Engineer: The target is a bacterial cupin domain-containing protein: MKIFNLYSDDWDETRDRDGWRIKEAFVGHHIGGALIGASMAEVEPGNKLWPYHTHHSNEEWAIVVRGEPTLRTPQGEQALKEGDVACFPRGKDGAHQIINGTDAPVRVLMLSSMTQPDIIEYLDTGKVLADGAAGETIMFSRPGPRVEYWEGEE

The starting design is a 69-residue minibinder: RIVRDEEVIDDVYVYYLVFIEPGRKSSTIVFDYPNGDLTVRTYEEPLSLTAEEVFEKLRAKAKEIIAAQ

In silico complex, binder last:
Amino acid sequence: MKIFNLYSDDWDETRDRDGWRIKEAFVGHHIGGALIGASMAEVEPGNKLWPYHTHHSNEEWAIVVRGEPTLRTPQGEQALKEGDVACFPRGKDGAHQIINGTDAPVRVLMLSSMTQPDIIEYLDTGKVLADGAAGETIMFSRPGPRVEYWEGEE
Amino acid sequence: RIVRDEEVIDDVYVYYLVFIEPGRKSSTIVFDYPNGDLTVRTYEEPLSLTAEEVFEKLRAKAKEIIAAQ
């Protein structure tokens, strides 16, 4: 039985991109998750977790482990607090972005189903990511040519 | 491996994707409607079909789906 503690500081990866600074732990990999994906992120003050997006094949949940993030959805922005759980259904209604507008770190656990293939829509920039089972991806503009993941994101 | 094709049907931009993996083949149709809405249909495919055979199937399916709206 493998155990991962959500209050640990055992990070697998750090993203050092201005406006998008986070630490990430691939919790599902650590505990042997097969059907449910789990990733924990700590978002630095003034930074964002990912661009505003939704998954078309997978439901996603956010669980606030620490801090008070801002949740952006189609209904607008709202503050969350430690212990809050939000569900992002597949498609347009599940569009979301997690933003740390505070002066302290925010920690969020993201759970998801792991249905493949998945189509991820990035709504601020009109980009689409096709995500296959072997880690292979294609990102493209609507309509248009293939582009890079961070292109256009602010 | 991911293979992509596309076309326009009645002002809907349609993207076809075939996902070719060891022991599995799947496909997706992405409908990009003029109003900005994006919808997705995903299918499991027989390993025996080529990517082009899958695209032909998807093109027919996309026409059916759009015509039903």
């Amino acid at each position: 039985m493998k155990i991962f503690n959500l209050y640990s500081d055992d990070w697998d990866e750090t993203r050092d991109r201005d406006g998008w600074r986070i630490k990430e732990a691939f919790v599902g990999h650590h505990i042997g998750g097969a059907l449910i994906g789990a990733s924990m992120a700590e978002v630095e003050p003034g930074n964002k977790l990912w661009p505003y997006h939704t998954h078309h094949s997978n439901e996603e949940w956010a669980i606030v482990v620490r801090g008070e993030p801002t949740l952006r959805t189609p209904q607008g922005e709202q503050a969350l607090k430690e212990g809050d759980v939000a569900c992002f259904p597949r498609g347009k209604d599940g569009a979301h972005q997690i933003i740390n507008g505070t002066d302290a770190p925010v920690r969020v656990l993201m759970l998801s189903s792991m249905t493949q293939p998945d189509i991820i829509e990035y709504l601020d920039t009109g980009k689409v990511l096709a995500d296959g089972a072997a880690g292979e991806t294609i990102m493209f503009s609507r309509p248009g040519p293939r582009v890079e993941y961070w292109e256009g994101e602010e | 491996r991911i293979v992509r094709d596309e076309e326009v049907i009645d002002d809907v931009y349609v993207y076809y994707l075939v996902f070719i993996e060891p022991g599995r083949k799947s496909s997706t149709i992405v409908f990009d409607y003029p109003n900005g809405d994006l919808t997705v249909r995903t299918y499991e495919e027989p390993l025996s079909l080529t990517a082009e055979e899958v695209f032909e199937k998807l093109r027919a399916k996309a026409k059916e789906i759009i015509a039903a709206q």

Where do they meet?

Analyst: Four binder strands cover a largely nonpolar patch of target strands, including Ile119, Ala130, Ile138 and Phe140. Target loops add His56, Lys92, Gln116, Pro117 and the stretch from Arg142 to Gly144. All structures here are predicted, and every outcome is computed from them rather than measured.

Engineer: Each candidate builds on the best design so far and is compared with it. What about L17I with V40A?

Analyst: Binder Leu17 rests on target Ala130, and binder Val40 on target His56 and Ile119. The pair is predicted to be tolerated, with affinity about unchanged, and is not kept. Both retain their partners and Ile17 adds target Phe140, so modest nonpolar changes seem to fit, or to offset each other.

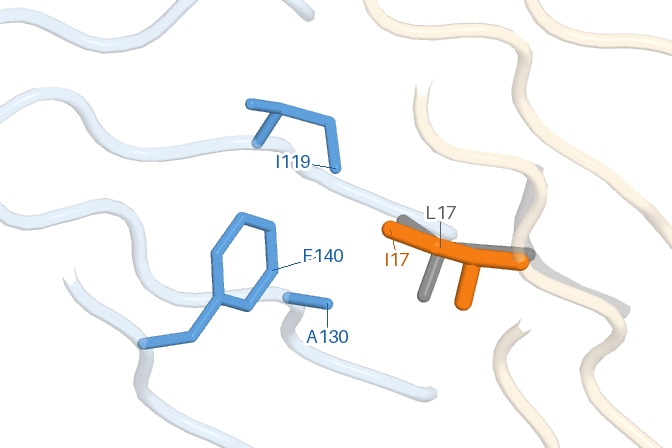
L17I beside target Ile119, Ala130 and Phe140, with the old side chain gray, the new one orange and target residues blue. Only one of the repeated predictions is pictured each time, with dashes for its possible hydrogen bonds; the text counts only contacts that most of the models share.

Engineer: How do R4H and L17V fare?

Analyst: Binder Arg4 lies against target Phe140, and binder Leu17 against target Ala130. Predicted affinity is lower. Both contacts survive and His4 adds target Ile138, so the contacts don't explain the drop.

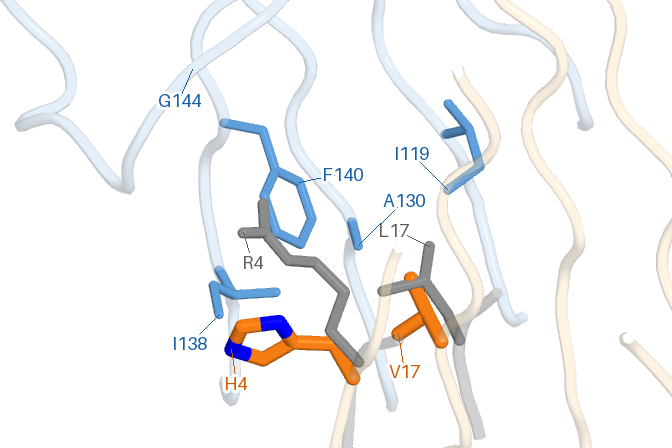
R4H and L17V with target Ala130, Ile138 and Phe140.

Engineer: And T28F with D32E?

Analyst: Binder Thr28 touches target Ile119, while binder Asp32 forms a salt bridge with target Arg142. This candidate is predicted to bind far worse. No reliable complex emerges. A ring may crowd Ile119, or the longer acid may misplace its charge.

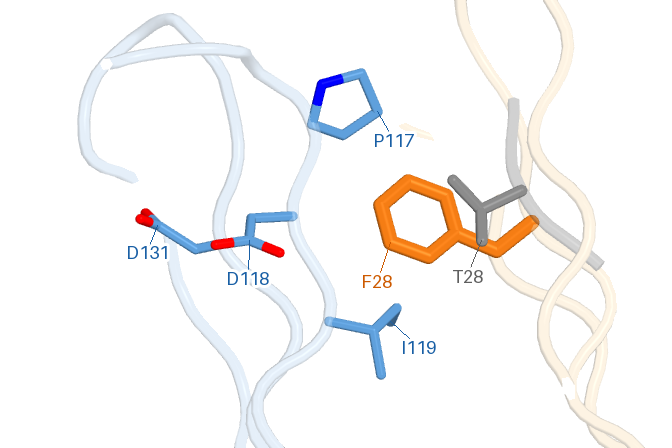
T28F near target Pro117, Ile119 and Asp131.

Engineer: Suppose we combine R1M, Y15W, E21M and R24M.

Analyst: Binder Arg1 hydrogen-bonds through its backbone to target Glu136, and binder Tyr15 lies on target Phe140. Binder Glu21 and Arg24 bond to the backbones of target Ala133 and Gln116, respectively. The set is expected to hurt. Met1 keeps its backbone bond, but Met21 and Met24 lose their hydrogen bonds. Trp15 leaves Phe140 for target Val128, Arg142 and Pro143, and binder Asp32 loses its packing against Arg142. Either the lost bonds or the shifted ring could be responsible.

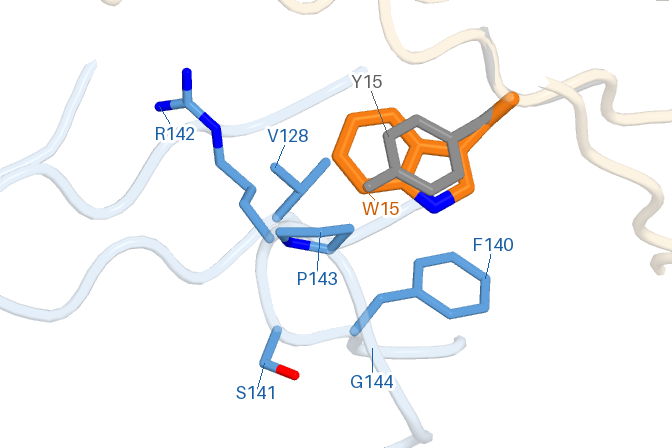
Y15W among target Val128, Phe140, Arg142 and Pro143.

Engineer: What happens with R1K, F19Q, G36W and V40F?

Analyst: Binder Arg1 and Gly36 make backbone bonds to target Glu136 and Arg142. Binder Phe19 covers target Pro117, Ala130 and Gly132, and binder Val40 meets target His56 and Ile119. The combination is predicted to be severely damaging, and the binder's placement becomes uncertain. Plausibly, glutamine suits that nonpolar surface poorly, and large rings don't fit at 36 and 40.

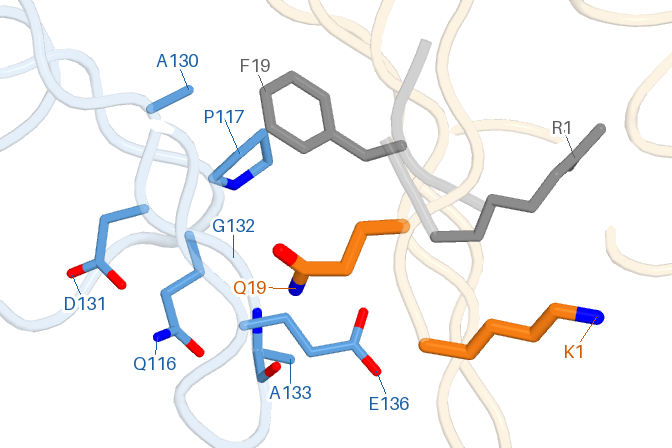
F19Q and R1K with target Pro117, Ala130, Gly132 and Glu136.

Engineer: How about I2R, Y15I, F19L and V40L?

Analyst: Binder Ile2 lies along target Glu136, Thr137 and Ile138, with a backbone bond to Glu136. Binder Tyr15, Phe19 and Val40 center on target Phe140, Pro117 and Ile119, respectively. Predicted affinity is much lower, with no trustworthy arrangement to inspect. Removing two rings while charging a nonpolar position may disturb too much packing.

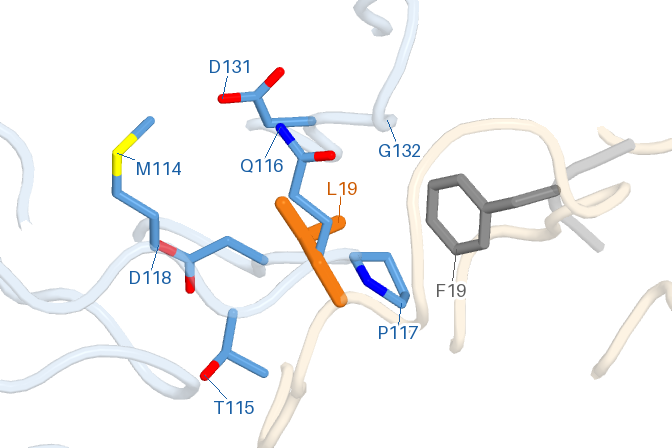
F19L, with the variant laid onto the earlier design's pose, near target Pro117, Asp131 and Gly132.

Engineer: What do I2E and Y13I do?

Analyst: Binder Ile2 has that place beside target Glu136 to Ile138, and binder Tyr13 leans on target Pro143. These mutations are expected to reduce affinity. The packing partners remain, but Glu2 trades the Glu136 bond for one to the backbone of target Thr137. An acid beside Glu136 may be unfavorable, and Ile13 may cover proline less well than a ring.

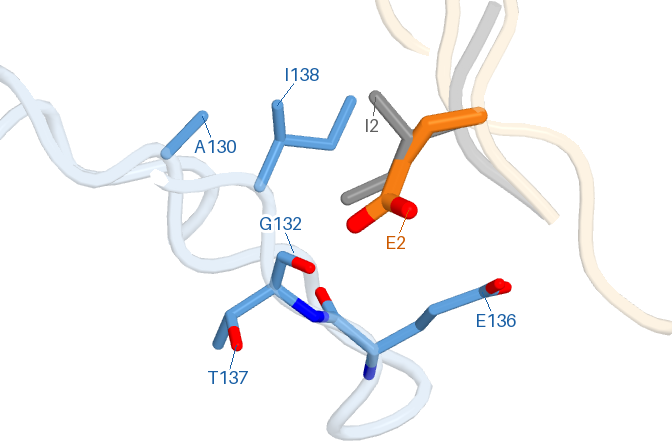
I2E beside target Glu136, Thr137 and Ile138.

Engineer: And R4Y together with Y15R?

Analyst: Binder Arg4 and Tyr15 both touch target Phe140. The swap is predicted to bind better and becomes the best design so far. Tyr4 spans target Ile138 and Phe140, while Arg15 keeps Phe140 and bonds to the backbone of target Gly144. Binder Leu17 shifts from target Ala130 to Phe140. Broader nonpolar cover and the new bond probably help, though His4 also reached Ile138, so that contact alone guarantees nothing.

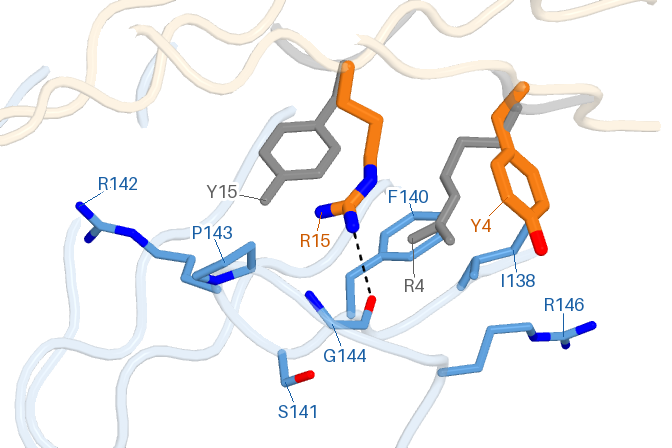
Y15R and R4Y around target Ile138, Phe140 and Gly144.

Engineer: From there, what about I2V and Y4V?

Analyst: Binder Ile2 runs along target Glu136 to Ile138, and binder Tyr4 covers target Ile138 and Phe140. Predicted affinity is lower. Val2 keeps its backbone bond but packs only against Ile138, and Val4 only against Phe140. The smaller side chains likely leave this strand underfilled, although binder Glu21 regains its bond to target Ala133.

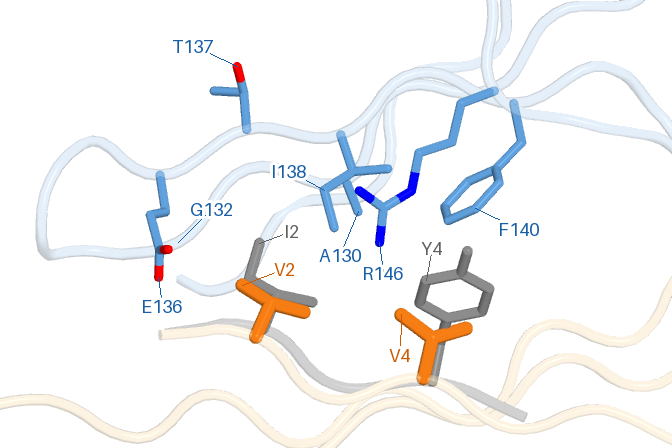
I2V and Y4V with target Glu136, Thr137, Ile138 and Phe140.

Engineer: How does R24E with L38F turn out?

Analyst: Binder Arg24 bonds to the backbone of target Gln116, and binder Leu38 sits among target His56, Glu121 and Arg142. The pair is expected to hurt badly. Glu24 only grazes target Ala133. Phe38 adds target Ile119 and Val128, but binder Leu17 leaves target Phe140, and binder Asp37 loses its salt bridge to target Lys92. The larger ring may push its neighbors out of position.

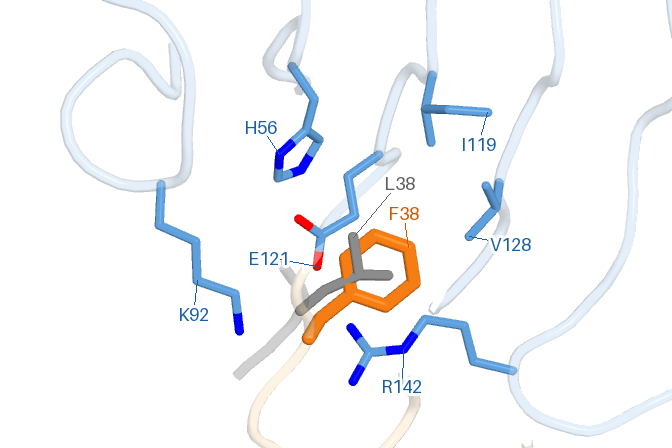
L38F among target His56, Lys92, Ile119, Glu121, Val128 and Arg142.

Engineer: And R24K with D37V?

Analyst: Binder Arg24 bonds to target Gln116, and binder Asp37 pairs with target Lys92. The candidate is predicted to bind much worse. Lys24 preserves its bond, whereas Val37 merely brushes target Arg142, and binder Glu21 comes off target Ala133. The missing salt bridge is the likeliest cause, though it isn't isolated.

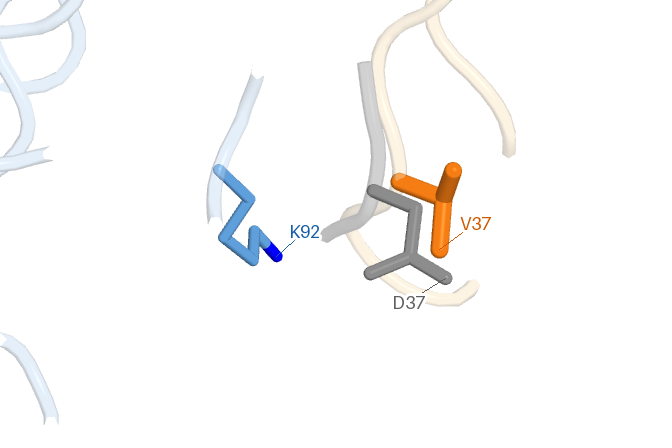
D37V beside target Lys92.

Engineer: Consider Y13I, R15W, G36Y and L38D.

Analyst: Binder Tyr13 meets target Pro143, and binder Arg15 engages target Phe140 and Gly144. Binder Gly36 and Leu38 flank target Arg142, with Leu38 also on target His56 and Glu121. The set is expected to reduce affinity sharply, and no dependable binding mode appears. Possible reasons include bulk replacing glycine and an acid facing Glu121.

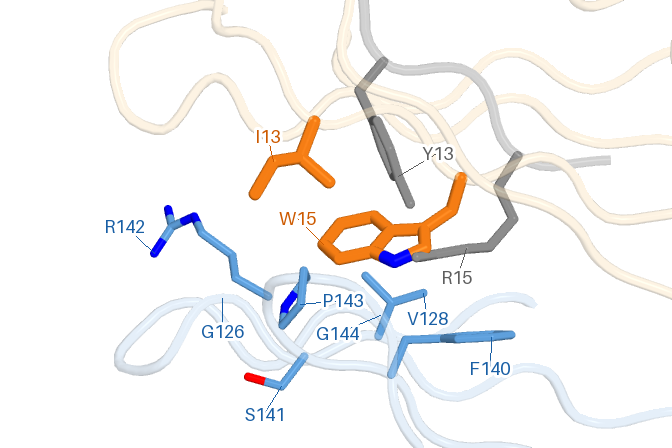
R15W and Y13I near target Phe140, Arg142, Pro143 and Gly144.

Engineer: What of E21K, S26T, T28A and Y33H?

Analyst: Binder Glu21, Ser26 and Thr28 touch target Ala133, Pro117 and Ile119, respectively, while binder Tyr33 has no lasting partner. The set is predicted to be advantageous and is carried forward. Lys21 hydrogen-bonds to target Gln116, Thr26 and Ala28 keep their predecessors' contacts, and His33 stays unengaged. Binder Phe19 adds target Asp131. The new bond and a closer fit may contribute, but no single mutation can take the credit.

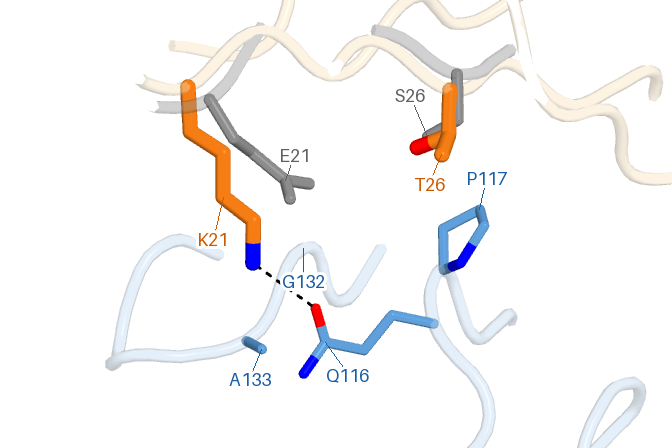
E21K and S26T with target Gln116, Pro117 and Ala133.

Engineer: How do F19Y and N35Q compare?

Analyst: Binder Phe19 covers target Pro117 and Ala130 to Gly132, and binder Asn35 sits in a loop without a consistent contact. Predicted affinity is far lower. Gln35 is also unengaged, while Tyr19 loses Ala130. Binder Tyr4 leaves target Ile138 and binder Arg24 releases target Gln116, although binder Arg15 and Leu38 gain target Ser141 and Val128. The added hydroxyl may fit poorly and shift the sheet.

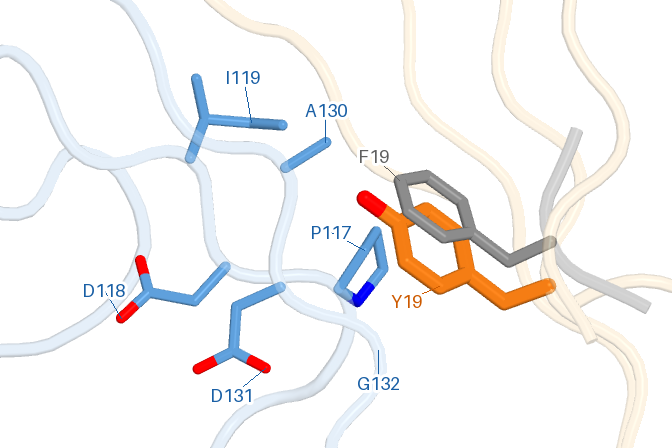
F19Y with target Pro117, Ala130, Asp131 and Gly132.

Engineer: And E6D with S27A?

Analyst: Binder Glu6 has no stable target partner, and binder Ser27 just skims target Pro117. The pair is expected to enhance affinity, making this the best design so far. Neither new residue adds a contact. Elsewhere, binder Arg15 bonds to the backbone of target Ser141, binder Leu17 regains target Ala130, and binder Arg24 loses its bond to target Gln116. Any benefit seems indirect.

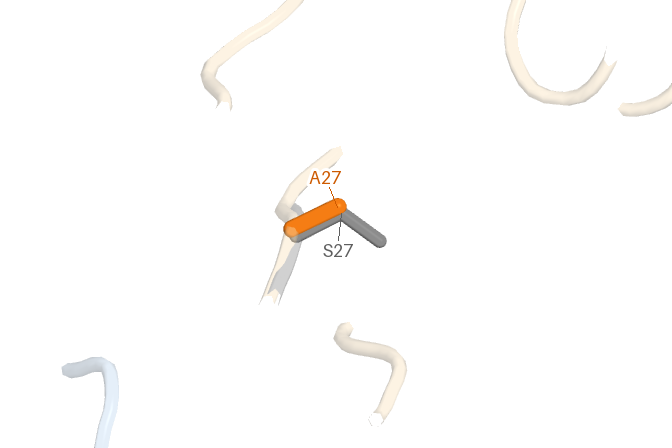
S27A, with no target residue close enough to be drawn.

Engineer: What about I2E with I20V?

Analyst: Binder Ile2 packs along target Glu136 to Ile138, which binder Ile20 only grazes at Glu136. The mutations are predicted to be very damaging. Val20 stays marginal, Glu2 disengages, and binder Tyr4 loses Ile138, although binder Arg24 bonds to target Gln116 again. As with the earlier Glu2, repulsion from Glu136 is a plausible cause.

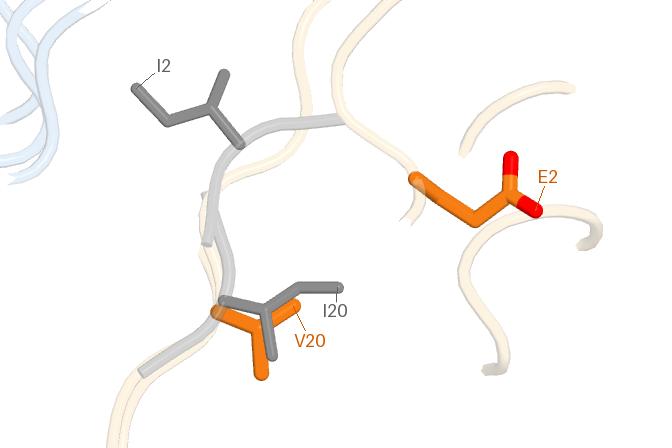
I2E and I20V, with the old binder laid onto the new pose and no target residue close enough to be drawn.

Engineer: And R15I, F19Y, V30F and D32K?

Analyst: Binder Arg15 lies on target Phe140 and bonds to target Ser141 and Gly144. Binder Phe19 covers target Pro117 and Ala130 to Gly132, binder Val30 touches target Ile119, and binder Asp32 pairs with target Arg142. This candidate is predicted to bind far worse, with no credible placement. Isoleucine cannot make arginine's side-chain bonds, and Lys32 would face a like charge, but the causes can't be separated.

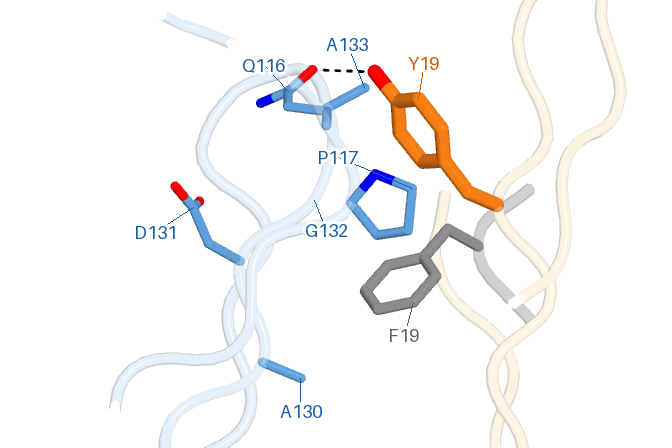
F19Y near target Pro117, Ala130, Asp131 and Gly132.

Engineer: Which design is best overall?

Analyst: The one carrying R4Y, E6D, Y15R, E21K, S26T, S27A, T28A and Y33H. Its interface is confidently modelled, and its predicted affinity is much higher than the starting design's.

Its sequence is: RIVYDDEVIDDVYVRYLVFIKPGRKTAAIVFDHPNGDLTVRTYEEPLSLTAEEVFEKLRAKAKEIIAAQ

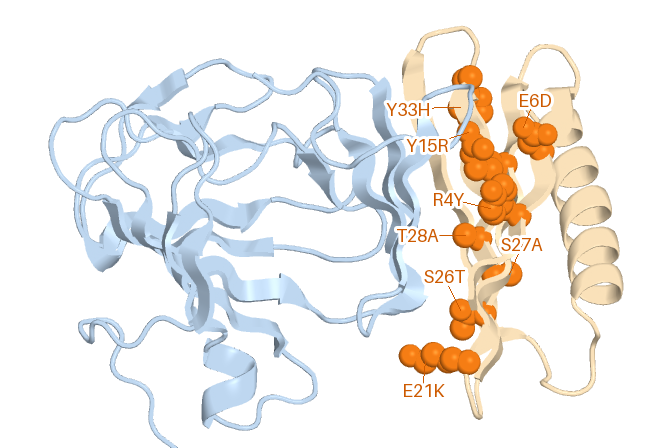
The whole final complex, with the target pale blue, the binder pale orange and side chains that differ from the start as orange spheres.

Engineer: So what does this target want from a binder?

Analyst: The predictions favor closely fitted nonpolar cover. Binder Ile2, Tyr4 and Leu17 cover target Ile138 and Phe140, binder Tyr13 meets target Pro143, and binder Phe19 lies over target Pro117 and Ala130. Compact binder residues at 28, 30 and 40 suit target Ile119, and binder Leu38 fits beside target His56.

They also favor polar anchors around that patch. Binder Arg15 reaches the target backbone at Ser141 and Gly144, binder Lys21 bonds to target Gln116, and binder Asp32 and Asp37 pair with target Arg142 and Lys92. Binder Arg1 and Gly36 contribute backbone bonds.

On the binder, they disfavor charge at 2, replacing Phe19, losing either aspartate, and large rings at 28, 30, 36, 38 or 40. Every candidate combines mutations, so each single-position preference remains an inference.